The target is a bacterial response regulator, or one domain of it: MSRILVIDDDIQIQELLREVLETAGHEVTTTGDARRGLALFREAPFSLVITDILMPSKEGLETIQELRREAPDVKIVAISAGFHWAGFDVLELAKRVGATSILQKPFDIPTLLRTVEDVLRA

The starting design is a 74-residue minibinder: QSLKEYLREARKPYNKYKNGEEELPFVFYNEELEAQYSSPAGLEKLLKKQKGFLKSLKSVLDDTLGPEEEEENQ

A model of the two together, with the target as the first chain:
Amino acid sequence: MSRILVIDDDIQIQELLREVLETAGHEVTTTGDARRGLALFREAPFSLVITDILMPSKEGLETIQELRREAPDVKIVAISAGFHWAGFDVLELAKRVGATSILQKPFDIPTLLRTVEDVLRA
Amino acid sequence: QSLKEYLREARKPYNKYKNGEEELPFVFYNEELEAQYSSPAGLEKLLKKQKGFLKSLKSVLDDTLGPEEEEENQ
């Protein structure tokens, strides 16, 4: 059982992730704001952070970099719809910056659970 | 190879974007995603996401690569 932090400004995604992951036996905290997410992480560290990388209020790549710098062992799953910029895959950039794994939207529940369990066992 | 090398390649198009030389918009994985942004409101949302992404990329480039000219010791 792990403590999981979810950072995503989409309320429907927050609710989905909480319901699915709590049913799987994890303790879940959600926020729609990356700055709030970092503050929560600093107050009580989490085993896994799931974060959207394209949020209007804060920078997802910077958040991943800060998390990795502060907690080298934390597991990070980056989520996003699929875009390229200047030939760069945005999810691949997230991995290069420090994400442990990626999850492309849209995703189904089995894929979410497999991704989380694989990352936590790694 | 290394994160620094990877980000140096990304800094090149970033500088062209910053200098106004190229627009460099998001390119979608598929047509269904593109259709979600085809309305005027959708385009505005896409441009905001692009601006936020590029701001985040700038922060990561600056933090990892630093200011110019880390001279080699040789």

The site includes a target loop running from A81 to F88, rich in aromatic side chains. Nearby are the target's hydrophobic L54, L61, V90 and L93 and its polar E62, Q65 and R96. The binder lays helix 1 against target F88 and R96, runs a loop alongside target G82 to W85, and continues through helix 2 into helix 3, which passes target L61, E62 and Q65.

Every gain, loss and tie below, like every structure, is computed rather than measured. Each round makes changes to the parent sequence, meaning the best design so far, and is judged against it.

## Round 1: A10M

Q: What does A10M, a longer side chain in helix 1, do?

A: Predicted binding is essentially unchanged, so the parent sequence stays. Alanine touches target F88, while the flexible methionine also reaches W85 and L93. Covering more of this hydrophobic patch brings no clear benefit, and the contacts do not say why.

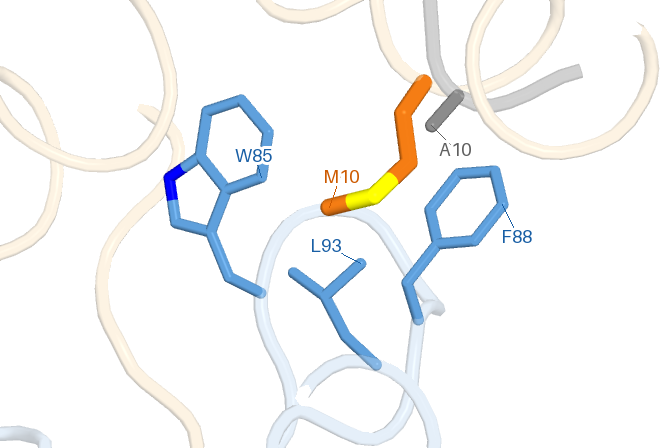
A10M beside target W85, F88 and L93, with the old side chain in gray, the new one in orange and target residues in blue. Throughout, dashed lines are the polar contacts of just the one model drawn; the text counts only contacts that most of the models share.

## Round 2: L3V, F26S, Y29Q, S59M

Q: How do F26S and Y29Q in the loop fare alongside the helix changes L3V and S59M?

A: The variant underperforms in silico and is dropped. Binder F26 lies against target L54, F83 and W85, and binder Y29 covers target G82 to H84 and hydrogen bonds to D89. Their polar replacements make no lasting contact, and the loop's backbone hydrogen bonds to the target disappear. The shorter V3 only grazes target R96, while M59 still meets target E62. The loosened loop is the likeliest cause, though no change is isolated.

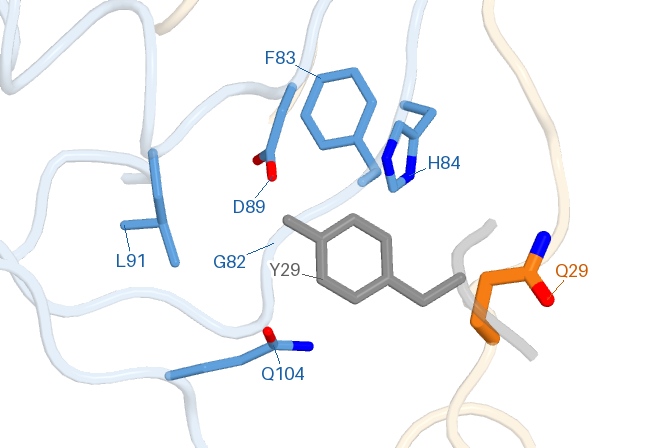
Y29Q with target G82, F83, H84 and D89.

## Round 3: L33I, L57F

Q: What comes of pairing L33I in helix 2 with L57F in helix 3?

A: Predicted binding is reduced, and both leucines stay. Binder position 33 keeps target A81 but trades G82 for P106. The phenylalanine adds target L61 and L93 to the existing W85 contact. Both swaps preserve hydrophobic character, so the problem may be shape.

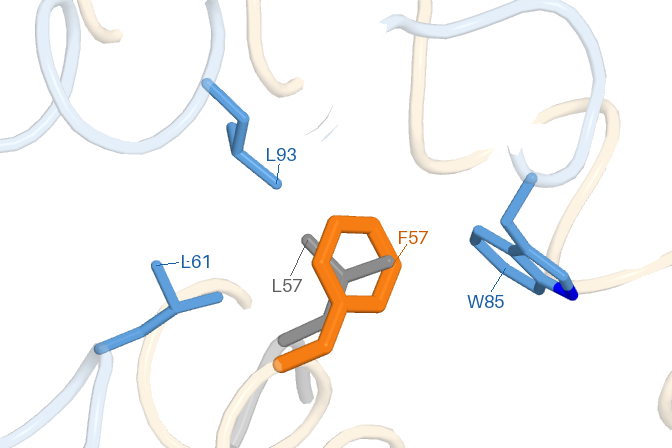
L57F among target L61, W85 and L93.

## Round 4: L3Q

Q: Does L3Q, a polar change early in helix 1, matter?

A: It is predicted to be about neutral and is not kept. Leucine rests against target R96, whereas glutamine hydrogen bonds to that residue's backbone. One interaction may simply stand in for the other.

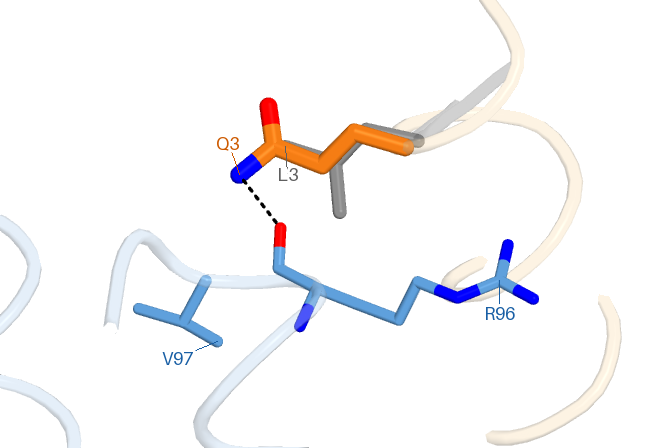
L3Q near target R96 and V97.

## Round 5: S59K, D63N

Q: What happens with S59K and D63N, a turn apart in helix 3?

A: Predicted binding is improved, and this becomes the parent sequence. Where serine merely touches target E62, lysine forms a salt bridge with it and also reaches target E59. Binder N63 turns a simple contact with target Q65 into a hydrogen bond. Adding a positive charge and removing a negative one plausibly suits this acidic patch, but the credit belongs to the pair.

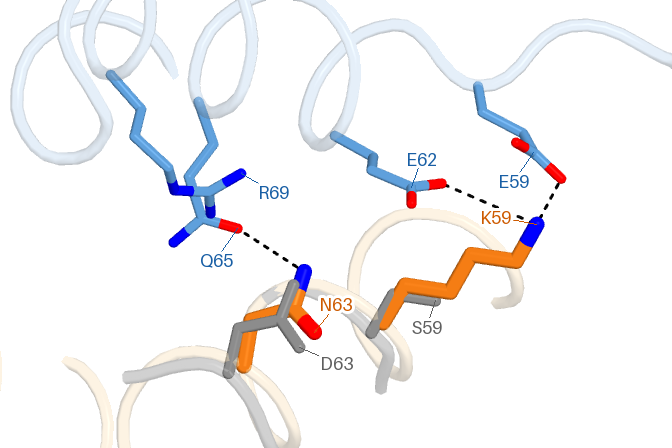
S59K and D63N with target E59, E62, Q65 and R69.

## Round 6: Y6M

Q: How does Y6M, exchanging a ring for a flexible chain in helix 1, turn out?

A: It gives a poorer predicted binder and is set aside. Methionine meets the same target residues, F88, L93 and R96, but binder L33 and Y37 in helix 2 lose touch with target F83. Tyrosine's particular shape may help seat the binder as a whole.

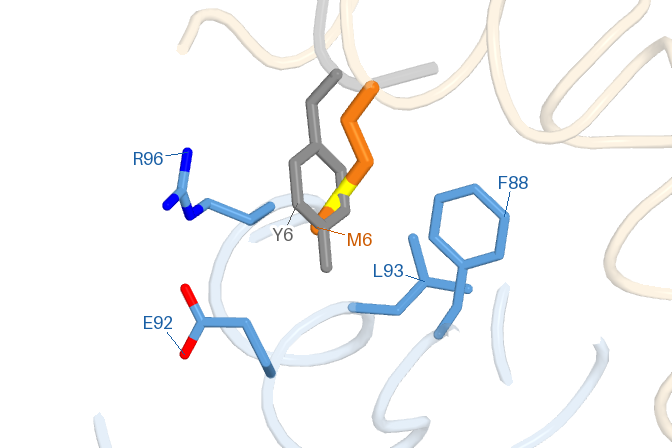
Y6M beside target F88, E92, L93 and R96.

## Round 7: Q1W, P13W

Q: What about two tryptophans, Q1W at the N-terminus and P13W in helix 1?

A: The pair comes out far behind in the prediction. Position 1 keeps its backbone hydrogen bond to target R96, and W13 adds target F88 to proline's contacts with W85 and A86. However, binder L24 loses its backbone hydrogen bond to target W85. The bulky ring at 13 may displace the neighbouring loop. Neither change is kept.

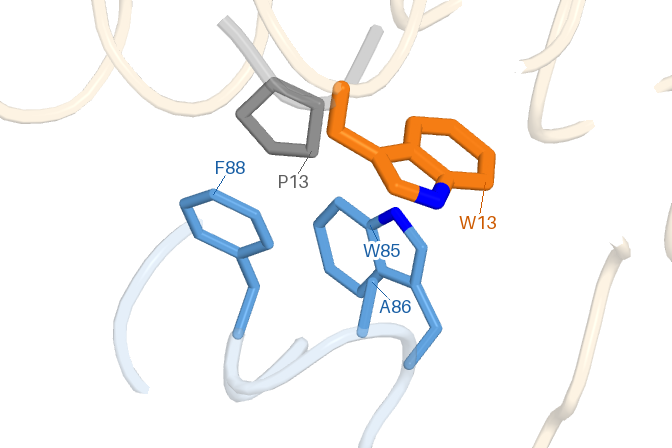
P13W with target W85, A86 and F88.

## Round 8: P13D

Q: And the smaller, acidic P13D on its own?

A: It is predicted to be deleterious, so proline stays. Aspartate still touches target W85 and A86, but binder helix 2 loses contacts with target G82 and F83. A compact, uncharged ring probably suits this nonpolar spot better than a carboxylate, which is costly to take out of water.

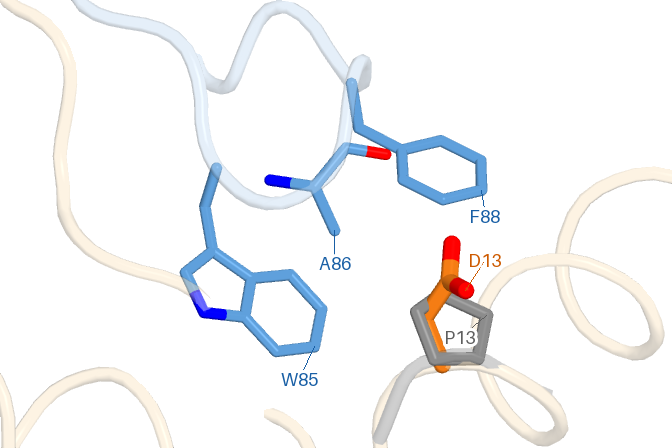
P13D next to target W85, A86 and F88.

## Round 9: E9S, A10D, K49E, F53E

Q: What is the effect of E9S and A10D in helix 1 with K49E and F53E in helix 3?

A: Predicted binding is sharply reduced, and the variant is discarded. It cannot be placed reliably on the target, so only the old contacts offer clues. Binder F53 sits among target L54, L61, W85, V90 and L93, and binder K49 hydrogen bonds to the target's L54 backbone. Binder A10 touches target F88, which E9 only brushes. Putting acids against so much hydrophobic surface is probably expensive.

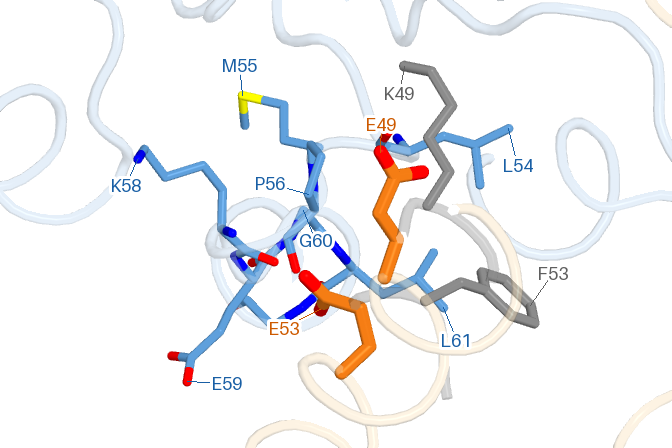
F53E and K49E, laid onto the parent's pose, with target L54, P56, E59 and L61.

## Round 10: K49W, V60L

Q: Where do K49W and V60L, two larger side chains in helix 3, leave the design?

A: Behind the parent sequence in the prediction, so neither is adopted. W49 keeps the hydrogen bond to the target's L54 backbone and trades target P56 for A81 and F83. L60 trades target E62 for V97. Meanwhile binder L33 and Y37 leave target F83, and binder S56 loses its hydrogen bond to target L61, suggesting that the added bulk crowds out existing interactions.

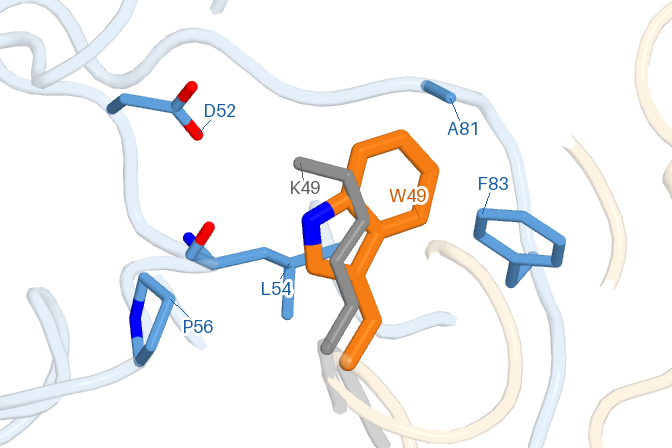
K49W among target L54, P56, A81 and F83.

## Round 11: F28P

Q: What does F28P do in the binder's loop?

A: It outperforms the parent sequence in silico and is carried forward. Proline touches target F83 just as phenylalanine does, and binder F26 gains target V90. Proline restricts the backbone, so it may hold its neighbours V27 and Y29 ready for their backbone hydrogen bonds to target H84 and G82.

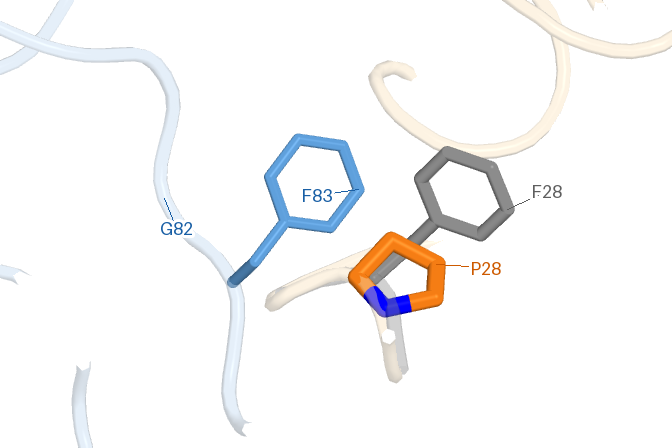
F28P beside target G82 and F83.

## Round 12: P13K, Y17W, Y29F, K59P

Q: How do P13K and Y17W in helix 1 combine with Y29F in the loop and K59P in helix 3?

A: Predicted binding is reduced, and the parent sequence stands. P59 gives up the salt bridge to target E62 and may strain its helix. F29, lacking a hydroxyl, loses the hydrogen bond to target D89. K13 keeps proline's partners, and position 17 loses its faint contact with target W85. Any of these changes could contribute.

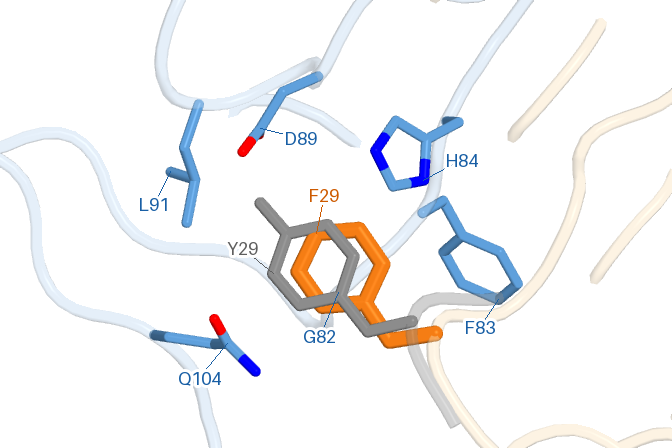
Y29F with target G82, H84, D89 and Q104.

## Round 13: V27L, L46Q, G52Q, N63G

Q: What follows from V27L in the loop plus L46Q, G52Q and N63G in helix 3?

A: The result is a much poorer predicted binder, which is dropped. L27 preserves the backbone hydrogen bond to target H84, Q46 puts a polar group where leucine met target F83, and Q52 leans on target P56, which glycine hardly reaches. G63 loses the hydrogen bond to target Q65. Binder K49 also loses its hydrogen bond to target L54, and binder F53 leaves target W85, so helix 3 may have shifted.

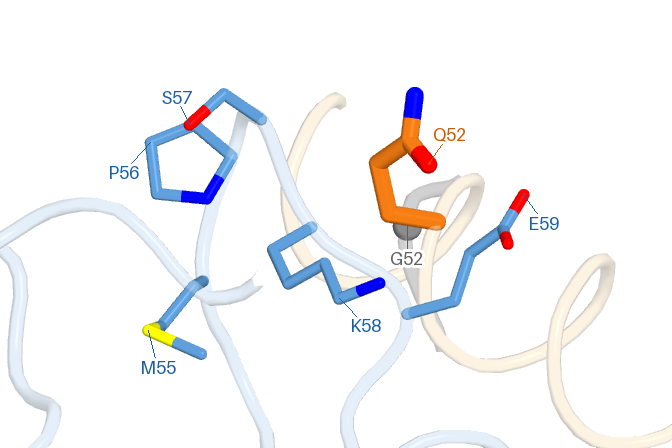
G52Q near target M55, P56 and K58.

## Round 14: Y29N, K49L

Q: How does the design respond to Y29N in the loop and K49L in helix 3?

A: Predicted binding is about level, so the parent sequence is retained. N29 loses most of tyrosine's packing and its hydrogen bond to target D89, but keeps the backbone bond to target G82 and gains one to Q104. L49 replaces a hydrogen bond with broader packing on target L54, M55 and P56. Either the original side chains are dispensable or the effects offset each other.

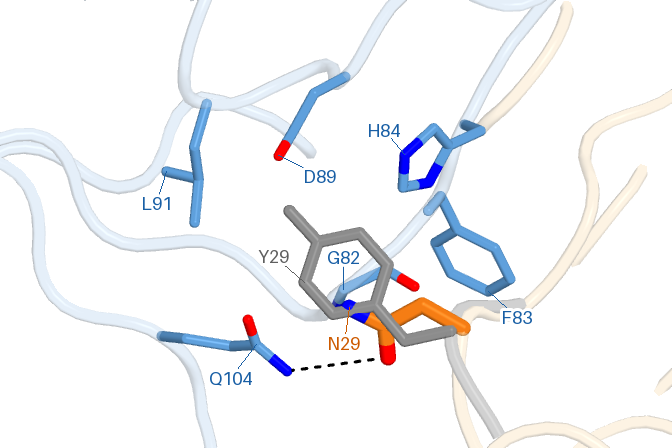
Y29N with target G82, D89 and Q104.

## Round 15: L24Y, F26L, Y29V, E34K

Q: What about L24Y, F26L and Y29V in the loop, together with E34K in helix 2?

A: The set is predicted to be beneficial and becomes the parent sequence. Y24 keeps the backbone hydrogen bond to target W85 and extends its packing to A86. L26 retains only target F83. V29 gives up target D89 and Q104 but still lies along G82 to H84, its backbone hydrogen bond intact. Position 34 has no stable contact before or after. The loop's backbone pairing survives new side chains, though the contacts do not readily explain the gain.

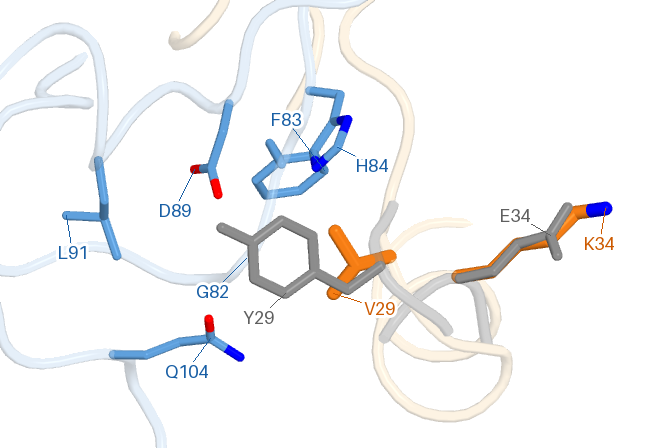
Y29V and E34K, shown with target G82, F83, H84 and D89.

## Round 16: Y6N, E9D, L26Y, L57M

Q: What do Y6N and E9D in helix 1, L26Y in the loop and L57M in helix 3 do together?

A: They underperform badly in silico and are rejected. No dependable model of the complex emerges. In the parent sequence, Y6 covers target F88, L93 and R96, E9 skims target F88, L26 meets target F83, and L57 meets target L61 and W85. Shrinking Y6 to a small amide is a reasonable suspect, given round 6.

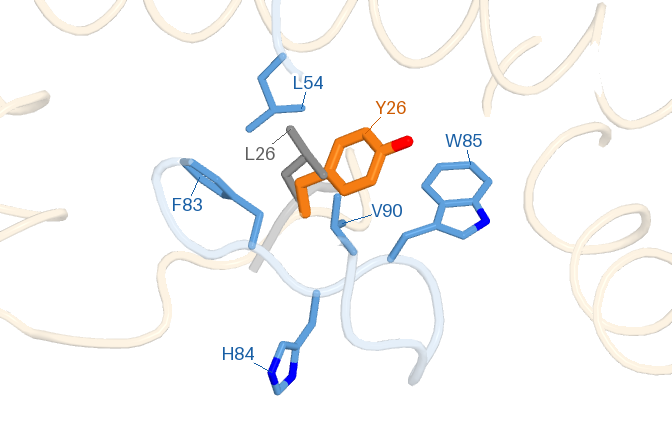
L26Y with target L54, F83, W85 and V90.

## Round 17: Y6W

Q: How does the larger ring of Y6W fare in helix 1?

A: It comes out behind in the prediction, and tyrosine stays. Both rings contact target F88, L93 and R96, so the contacts leave the difference unexplained. Since methionine also falls short, this position seems to favor tyrosine's size or hydroxyl over hydrophobic bulk in general.

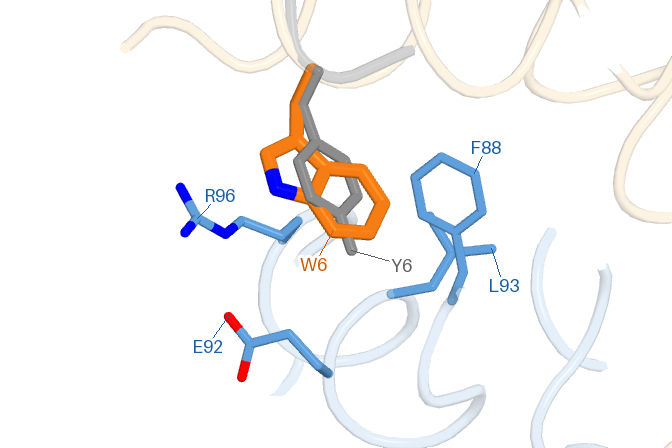
Y6W beside target F88, E92, L93 and R96.

## Round 18: V29I, V60R

Q: What results from V29I in the loop and V60R in helix 3?

A: Predicted binding is greatly reduced, so both valines remain. I29 keeps the backbone hydrogen bond to target G82 but loses H84. R60 hydrogen bonds to target Q65 and reaches V97 while abandoning L61. Binder L57 also leaves target L61, and binder S56 loses its hydrogen bonds to the target's L61 and E62 backbone. The long, charged arginine may pry helix 3 away, although it is not tested alone.

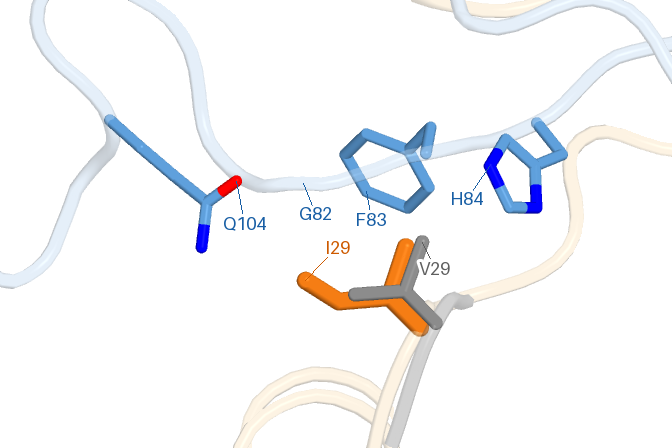
V29I with target G82, F83, H84 and Q104.

## Round 19: F53Y, L57K

Q: What happens when helix 3 takes F53Y and L57K?

A: The pair is predicted to be strongly deleterious and is not kept. The variant has no reliable placement on the target. In the parent sequence, F53 and L57 both press against target L61 and W85, so the changes would probably bury a hydroxyl and a charge in a hydrophobic patch.

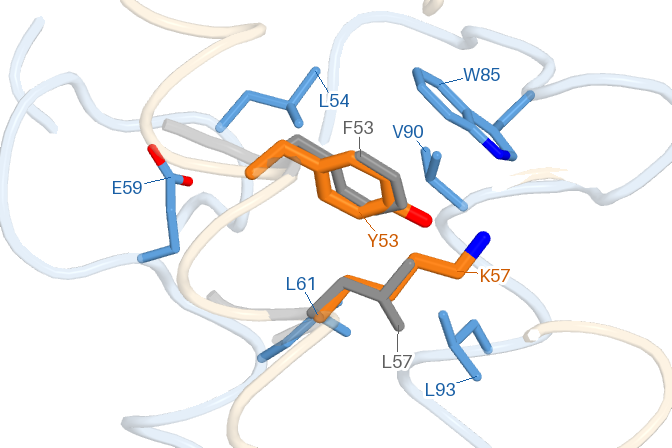
F53Y and L57K among target L54, L61, W85, V90 and L93.

## The resulting design

The best design comes from round 15 and carries L24Y, F26L, F28P, Y29V, E34K, S59K and D63N. It is a far better predicted binder than the start, with a confidently modelled interface.

Its sequence is: QSLKEYLREARKPYNKYKNGEEEYPLVPVNEELKAQYSSPAGLEKLLKKQKGFLKSLKKVLDNTLGPEEEEENQ

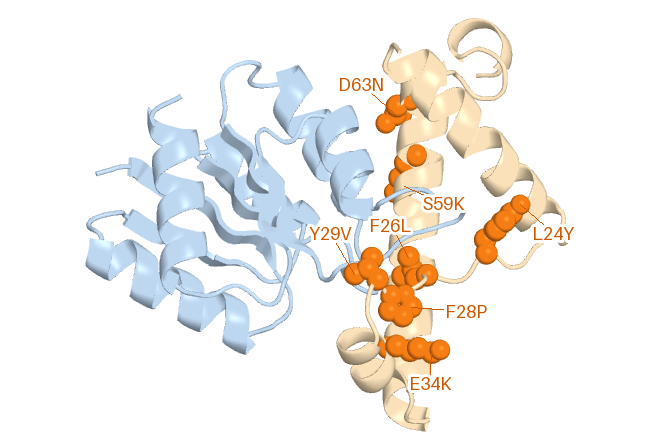
The final complex, with the target in pale blue, the binder in pale orange and side chains that differ from the start as orange spheres.

## What this target wants

The predictions favor a hydrophobic face on binder helix 3, with F53, L57 and V60 covering the patch around target L61 and W85. Polar partners border it: binder S56 for the target's L61 and E62 backbone, K59 for target E62, and N63 and T64 for target Q65. In helix 1, they favor tyrosine at 6 against target F88, L93 and R96, and proline at 13 against target W85 and A86.

In the loop, they favor backbone hydrogen bonds from binder positions 24, 27 and 29 to target W85, H84 and G82, with proline at 28 and nonpolar side chains around target F83. Position 29 need not be aromatic.

The main thing to avoid is charge on the hydrophobic face, since every variant with a charge at binder 53, 57 or 60 falls far behind in the prediction, albeit always alongside other changes. Extra bulk also deserves caution, because larger side chains here often touch more of the target without improving predicted binding.